# Editing a nanobody against a DUF5666 domain-containing protein from an Acidobacteriota bacterium

Target sequence: MRRWFTVTLVAVVLGSAINGFAHHSTSYYSKEEKDFVKLTGKVVRWEFRSPHSQLYLEAEDKDGKLVTWRFESTPSAWLLREGVKKDSLAAGDIVTVEGFPIPGQPFAWLGMVTKADGTILRPQRSSATPDWWRP

Starting nanobody, numbered sequentially along the chain: QVQLQESGGGLVQAGGSLRLSCAVSGITISDAKMYWYRQAPGKQRELVAIIGSKKMILYADSAKGRFTISRDNTKNTVYLQMDNLKPEDTAVYYCNADEDRTDYWGQGTQVTVSS

Predicted starting complex, target first:
């Protein structure tokens, strides 16, 4: 009697994190002050593109565990208007990032970036940017 | 009350070394991310080094290869060893702690590097 065990890897995707290709929806990001994040760490990747630019940051969480955050931003054309360019960030850069997360997840809307030398990169405010946030 | 007290600054010739200390009270540094910043007159404050609560150690490009951040949890103290100092390293150096979304700052210690 042969028994075949099929291990079905079920990737459980939390329902609020990724909803297909709804990249323009910002309703998933919290505007609550208690959820605000300010993280200092190392740039893993800077994706300067349309429809959305993405900043990947490796930082320690409160338990000392390394977590890679994804910060979503506006299309690259909008970033250029604010002086943010493809070469403004590179892998290995040490930065502080302020953002507005999906609660309990390492995904956030990008508020601003402070580079090690103190240079500030500030994308245009969007519907995801809380009114209380005045850097 | 959380307090951060920097010490070990001073005047040193180019090529010399200094060790900065940041004595911390009111929090346990093994639970915090610890930072060194510096600010020269007329310049923006810049990040120098980070030591995470575990093993994360990161250096800004200006510090790589010359500066070493470390800590002694038994003394609740963070250090910055600065070697091969240059006149452009002249600044007030600040210790900073990030613990549970609260930033704590020291008063700073002056480092002056003569040519």
């Amino acid at each position: 009697m042969r028994r075949w065990f099929t291990v079905t890897l079920v990737a459980v995707v939390l329902g609020s994190a990724i909803n297909g290709f709804a990249h323009h929806s910002t309703s998933y990001y919290s505007k609550e002050e208690k959820d605000f994040v300010k993280l200092t760490g190392k740039v893993v990747r800077w994706e300067f593109r349309s429809p959305h630019s993405q900043l990947y940051l490796e930082a320690e969480d409160k338990d000392g565990k390394l977590v890679t955050w994804r910060f979503e931003s506006t299309p690259s054309a909008w970033l250029l208007r604010e002086g943010v360019k493809k070469d403004s960030l590179a892998a290995g850069d040490i930065v502080t990032v302020e953002g507005f997360p999906i609660p309990g997840q390492p995904f956030a809307w990008l508020g601003m970036v402070t580079k090690a030398d103190g240079t500030i990169l500030r994308p245009q405010r969007s519907s995801a940017t809380p009114d209380w946030w005045r850097p | 009350q959380v307090q951060l007290q920097e010490s070990g600054g001073g005047l040193v010739q180019a090529g010399g070394s200094l060790r900065l200390s940041c004595a911390v009270s009111g929090i346990t540094i093994s639970d915090a991310k610890m930072y060194w910043y510096r600010q020269a007159p007329g310049k923006q404050r810049e990040l120098v080094a980070i030591i995470g609560s575990k093993k994360m150690i990161l250096y800004a490009d200006s510090a790589k290869g010359r500066f070493t951040i470390s800590r002694d949890n038994t003394k609740n103290t963070v250090y910055l060893q600065m070697d091969n100092l240059k006149p452009e390293d002249t600044a007030v150096y600040y210790c900073n702690a990030d613990e549970d979304r609260t930033d704590y700052w020291g008063q700073g210690t002056q480092v002056t590097v003569s040519s």

All structures and binding effects described here come from computation, not from experiment.

## Round 1: K33R/D98N

In the starting nanobody, K33 of CDR1 rests against target E60 and hydrogen-bonds to its backbone, while D98 of CDR3 has no lasting contact. With K33R/D98N, predicted affinity is essentially unchanged, and the starting design remains the current lead. R33 only grazes target E60 and D61, and N98 also stays clear of the target. The lysine's hydrogen bond therefore seems dispensable.

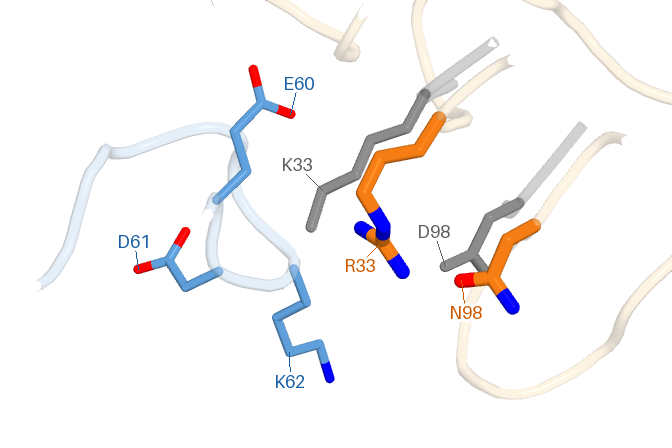
K33R/D98N near target E60, D61 and K62, with old side chains gray, new ones orange and target residues blue. Throughout, dashed lines are the polar contacts of just the one model drawn; the text counts only contacts that most of the models share.

## Round 2: L58I/D103T

The edits replace L58 of CDR2, which lies against target G41, K42 and I94, and D103 of CDR3, which brushes target K38. The variant is far inferior by the score, and no reliable binding arrangement emerges. Isoleucine branches closer to the backbone than leucine and may fit this strand surface poorly, while threonine removes a negative charge near a lysine.

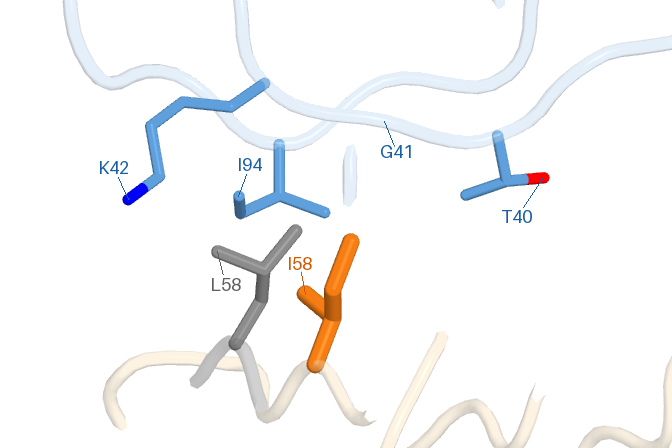
L58I beside target T40, G41, K42 and I94.

## Round 3: S53E/M56H

Both of these CDR2 residues hydrogen-bond to target E60 through their backbones. S53 adds a side-chain bond to it, and M56 covers target E60 and L66. Predicted affinity falls steeply with S53E/M56H, and the nanobody's placement becomes uncertain. A glutamate beside E60 would invite charge repulsion, and histidine is a stiff, polar substitute for methionine.

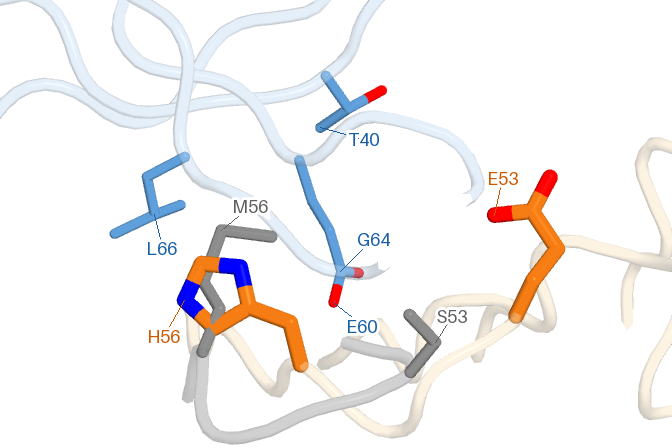
S53E/M56H with target T40, E60, G64 and L66.

## Round 4: Y35L/G52D

Nanobody Y35, in CDR1, leans on target T40, and G52, in CDR2, lies just within reach of target E60. Y35L/G52D is predicted to weaken binding greatly, leaving no trustworthy model of the complex. Aspartate may bring unwelcome bulk and charge toward E60, although the loss of the tyrosine ring could matter as much.

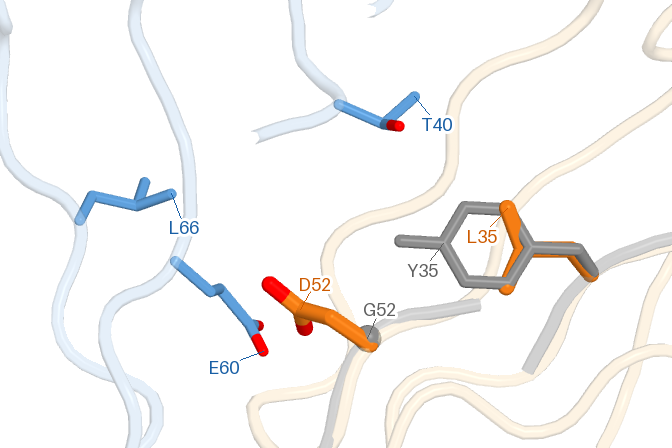
Y35L/G52D laid onto the earlier design's pose, near target T40, E60 and L66.

## Round 5: L58M/D103L

This round returns to nanobody L58, on target G41, K42 and I94, and to D103, at the fringe of target K38. By the score, L58M/D103L is much inferior, and its orientation on the target is unresolved. Methionine keeps the hydrophobicity of leucine but not its shape. As in round 2, the aspartate is also gone, so the two effects cannot be separated.

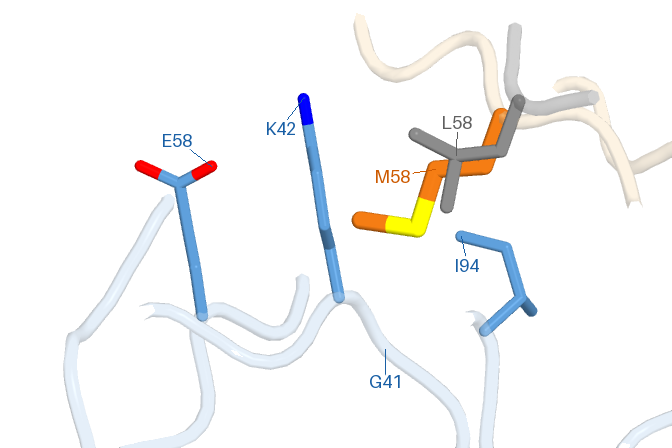
L58M among target G41, K42, E58 and I94.

## Round 6: G52R/M56Y

Two large side chains enter CDR2, where G52 skims target E60 and M56 lies over target E60 and L66. Predicted affinity drops sharply, with no dependable docking. Arginine could in principle pair with E60, but either it or the rigid tyrosine may crowd a loop whose backbone must approach that glutamate closely.

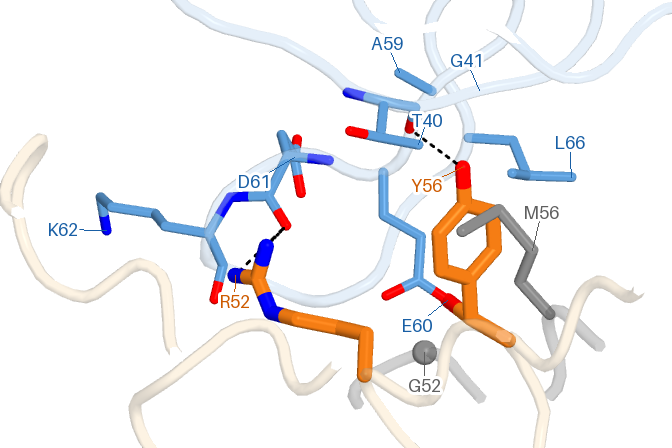
G52R/M56Y near target A59, E60, D61 and L66.

## Round 7: K33E/G52A

K33E reverses the charge of the nanobody residue bonded to the backbone of target E60, and G52A adds a methyl group at the edge of the same glutamate. The pair is predicted to weaken binding severely, and the complex cannot be modelled with confidence. The new acid may be repelled by target E60 and D61, or even alanine may be too large at position 52.

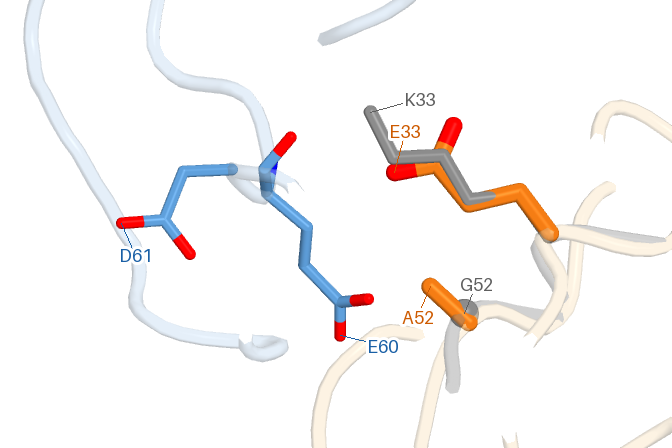
K33E/G52A superimposed on the earlier design's pose, beside target E60 and D61.

## Round 8: G52A/R101N

G52A, again at the margin of target E60, now accompanies an edit to CDR3, where R101 hydrogen-bonds to the backbone of target K34. The result is far inferior by the score and has no well-defined binding mode. Asparagine may be too short to replace the arginine. However, four variants lacking G52 have now fared alike, which suggests that the loop needs glycine's small size or backbone freedom.

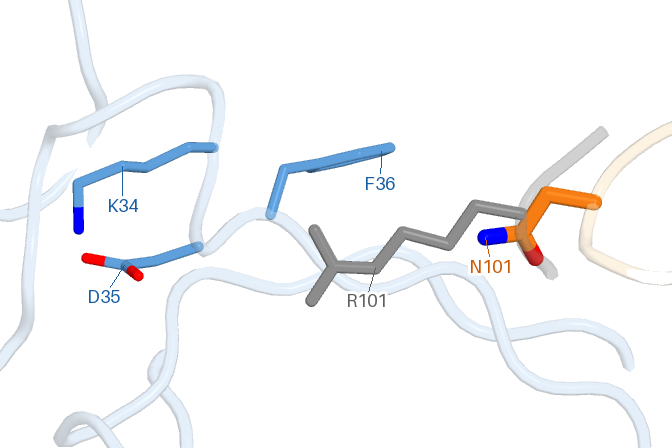
R101N next to target K34, D35 and F36.

## Round 9: K33R/I50V

K33R again replaces the lysine bonded to the backbone of target E60, while I50V trims a CDR2 side chain resting on target T40. Predicted affinity rises markedly, and this variant becomes the current lead.

R33 now hydrogen-bonds to the backbone of target K38, and V50 keeps only a faint contact with T40. Nanobody Y35 gains a hydrogen bond to T40, and framework Q44 gains one to the backbone of target D117. Meanwhile, S53 loses its side-chain bond to target E60, and M56 leaves target L66. The nanobody appears to settle slightly differently. Since K33R brought no gain alongside D98N, the benefit may come from valine or from the combination.

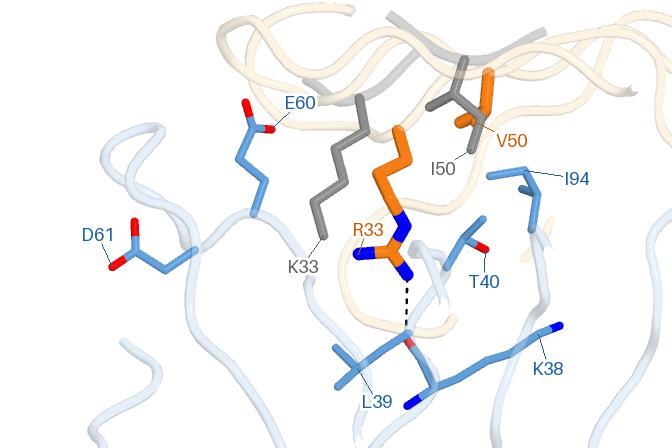
K33R/I50V with target K38, T40, E60 and I94.

## Round 10: K54L/K55L

In the current lead, both CDR2 lysines hydrogen-bond to target E60 through their backbones, and K54 also touches target E60, K62 and G64. K54L/K55L is predicted to weaken binding substantially, and no convincing complex is obtained. Leucine can make the same backbone bonds, so the likelier cost is the loss of positive charge near acidic target E60 and D63, or a change in loop shape.

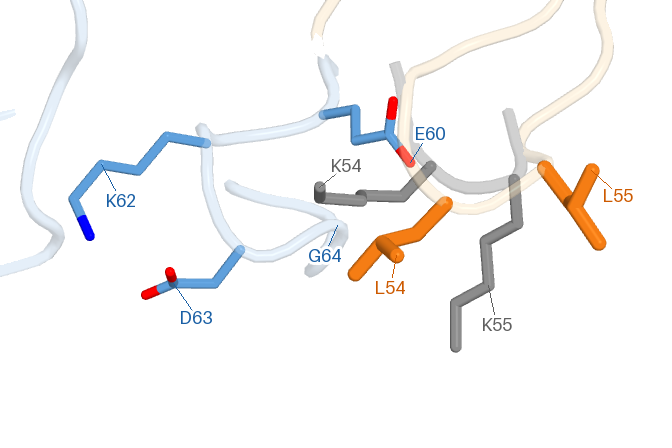
K54L/K55L facing target E60, K62, D63 and G64.

## Round 11: V50F/S53N

Nanobody V50 scarcely reaches target T40, and S53 holds target E60 only through its backbone. V50F/S53N is superior by the score and takes over as the current lead, with R33 retained.

F50 sits against T40, while N53 keeps the backbone bond and adds contact with target K62. Nanobody M56 now reaches target A59 and regains L66, and R101 lies against target K34. The ring plausibly fills space left by valine, and asparagine extends the loop's reach without adding an acid. Neither edit is tested alone.

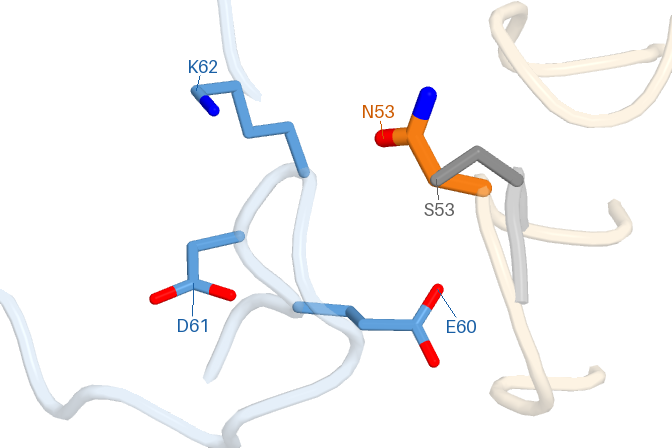
S53N alongside target E60, D61 and K62.

## Round 12: M56D/L58W

Nanobody M56 now spans target E58, A59, E60 and L66 and keeps its backbone bond to E60, while L58 covers target G41 and I94. With M56D/L58W, predicted affinity falls a long way, and the binding geometry is left in doubt. Aspartate would put a negative charge between two target glutamates and give up nonpolar contact. Tryptophan may be too bulky for the leucine site.

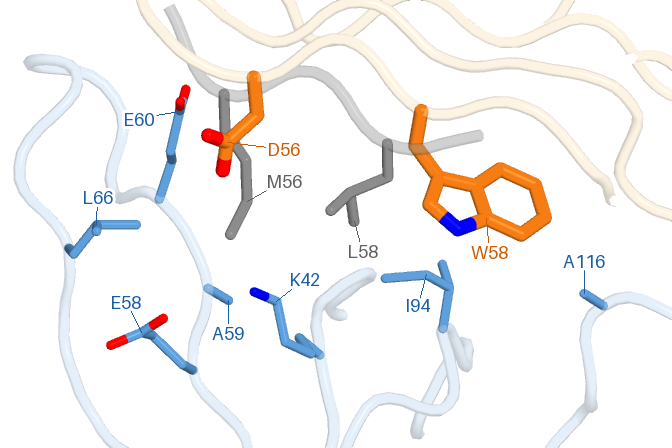
M56D/L58W amid target E58, A59, E60, L66 and I94.

## Round 13: R33Y/G52K

These edits replace nanobody R33, bonded to the backbone of target K38, and G52, still just touching target E60. The variant proves greatly inferior by the score, without a credible placement. Tyrosine is unlikely to reproduce the arginine's bond. Lysine joins acidic, basic and small replacements for G52 that accompany large losses, pointing to space or conformation more than charge.

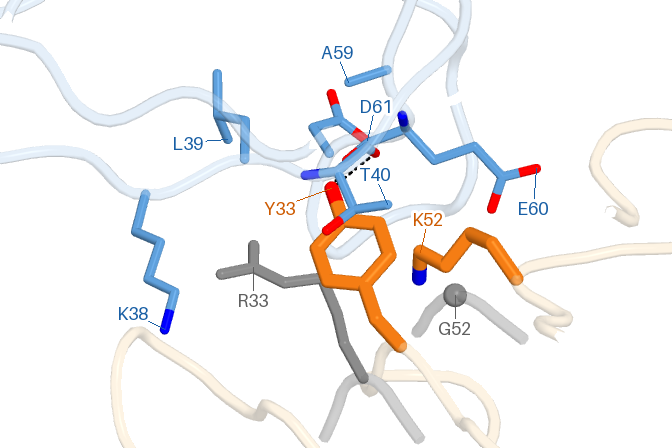
R33Y/G52K near target K38, T40, E60 and D61.

## Round 14: F50H/L58V

Nanobody F50 rests on target T40, and L58 on target G41 and I94. Together, F50H and L58V are predicted to weaken binding considerably. H50 still meets T40, but V58 keeps only I94, and nanobody M56 picks up contact with G41. The shorter valine may leave a gap, and the polar histidine may serve less well than the hydrophobic residues previously at position 50.

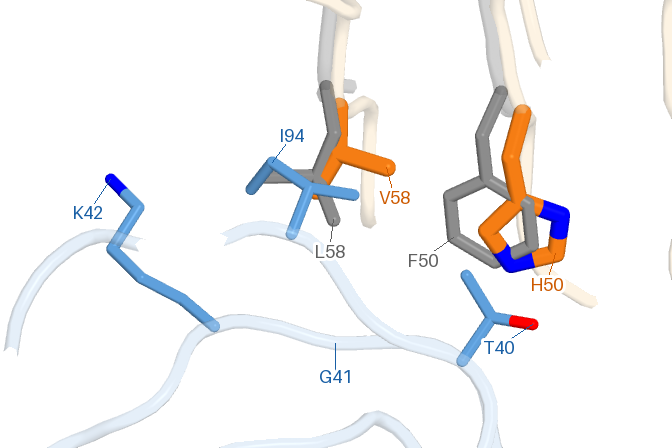
F50H/L58V over target T40, G41, K42 and I94.

## Round 15: Y35G/L58F

Y35G removes a nanobody side chain that both covers and hydrogen-bonds to target T40, and L58F enlarges the one on target G41 and I94. Predicted affinity declines heavily. G35 has no persistent contact, whereas F58 keeps both of leucine's partners and adds target K42. Losing the tyrosine is the more visible explanation, though the extra contact does not show that phenylalanine fits well.

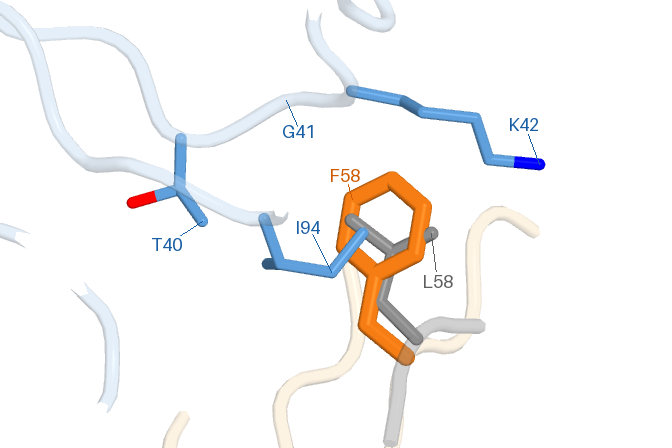
L58F against target T40, G41, K42 and I94.

## Round 16: Y35Q/R101D

Nanobody Y35, bonded to target T40, is edited together with R101, which hydrogen-bonds to the backbones of target E33 and K34 and lies along K34 and F36. Y35Q/R101D is inferior by the score. Q35 only skims T40, D101 makes glancing contact with target F36 and K38, and nanobody N53 loses target K62. Glutamine apparently cannot stand in for the ring, and aspartate lacks arginine's reach and hydrogen-bond donors.

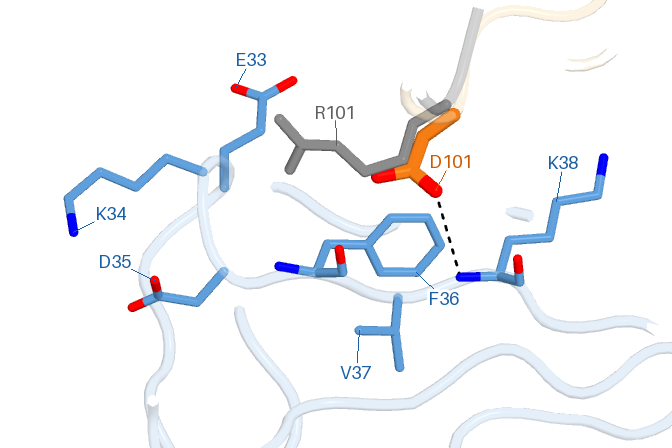
R101D near target E33, K34, F36 and K38.

## The resulting design and what the target favors

The best design is the lead from round 11. It carries K33R/I50F/S53N relative to the start, is far superior to it by the score, and has a confidently predicted interface.

Final nanobody: QVQLQESGGGLVQAGGSLRLSCAVSGITISDARMYWYRQAPGKQRELVAFIGNKKMILYADSAKGRFTISRDNTKNTVYLQMDNLKPEDTAVYYCNADEDRTDYWGQGTQVTVSS

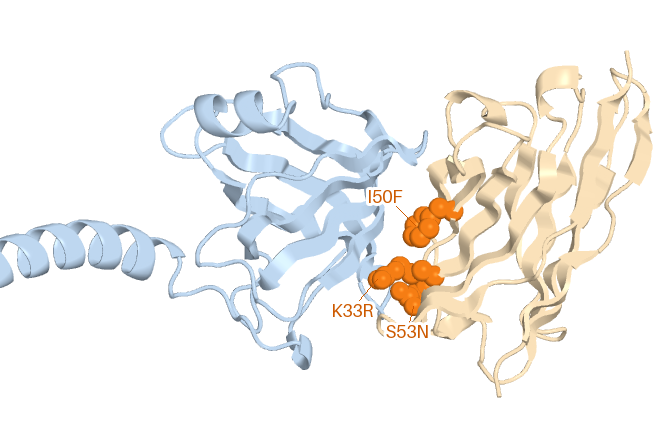
The whole final complex, with the target pale blue, the nanobody pale orange and side chains that differ from the start as orange spheres.

Because every round pairs two edits, preferences at single positions remain inferences. The predictions favor a CDR2 loop that presents the backbone of residues 53 to 56 to target E60. This goes with glycine at 52, a neutral polar residue at 53, lysines at 54 and 55, and a flexible, nonpolar methionine at 56 covering target A59 and L66.

On the target's strands, the favored partners for T40 are a tyrosine at nanobody position 35, offering both a ring and a hydrogen bond, and a hydrophobic residue at 50, phenylalanine in the best design. Target G41 and I94 are best matched by leucine at 58, since all five replacements occur in variants with much lower predicted affinity.

Around this core, the models favor long hydrogen-bond donors, with nanobody R33 reaching the backbone of target K38 and R101 that of target E33 and K34. Nanobody D103 forms a salt bridge with K38 in the final model. Framework Q44, E46 and L47 meet target A116 to G118, although no edit tests them.

The predictions argue against any side chain at nanobody position 52, acids near target E60, and leucines in place of the CDR2 lysines. They also disfavor reshaping M56 or L58 and removing the ring of Y35 or the charges of R101 and D103.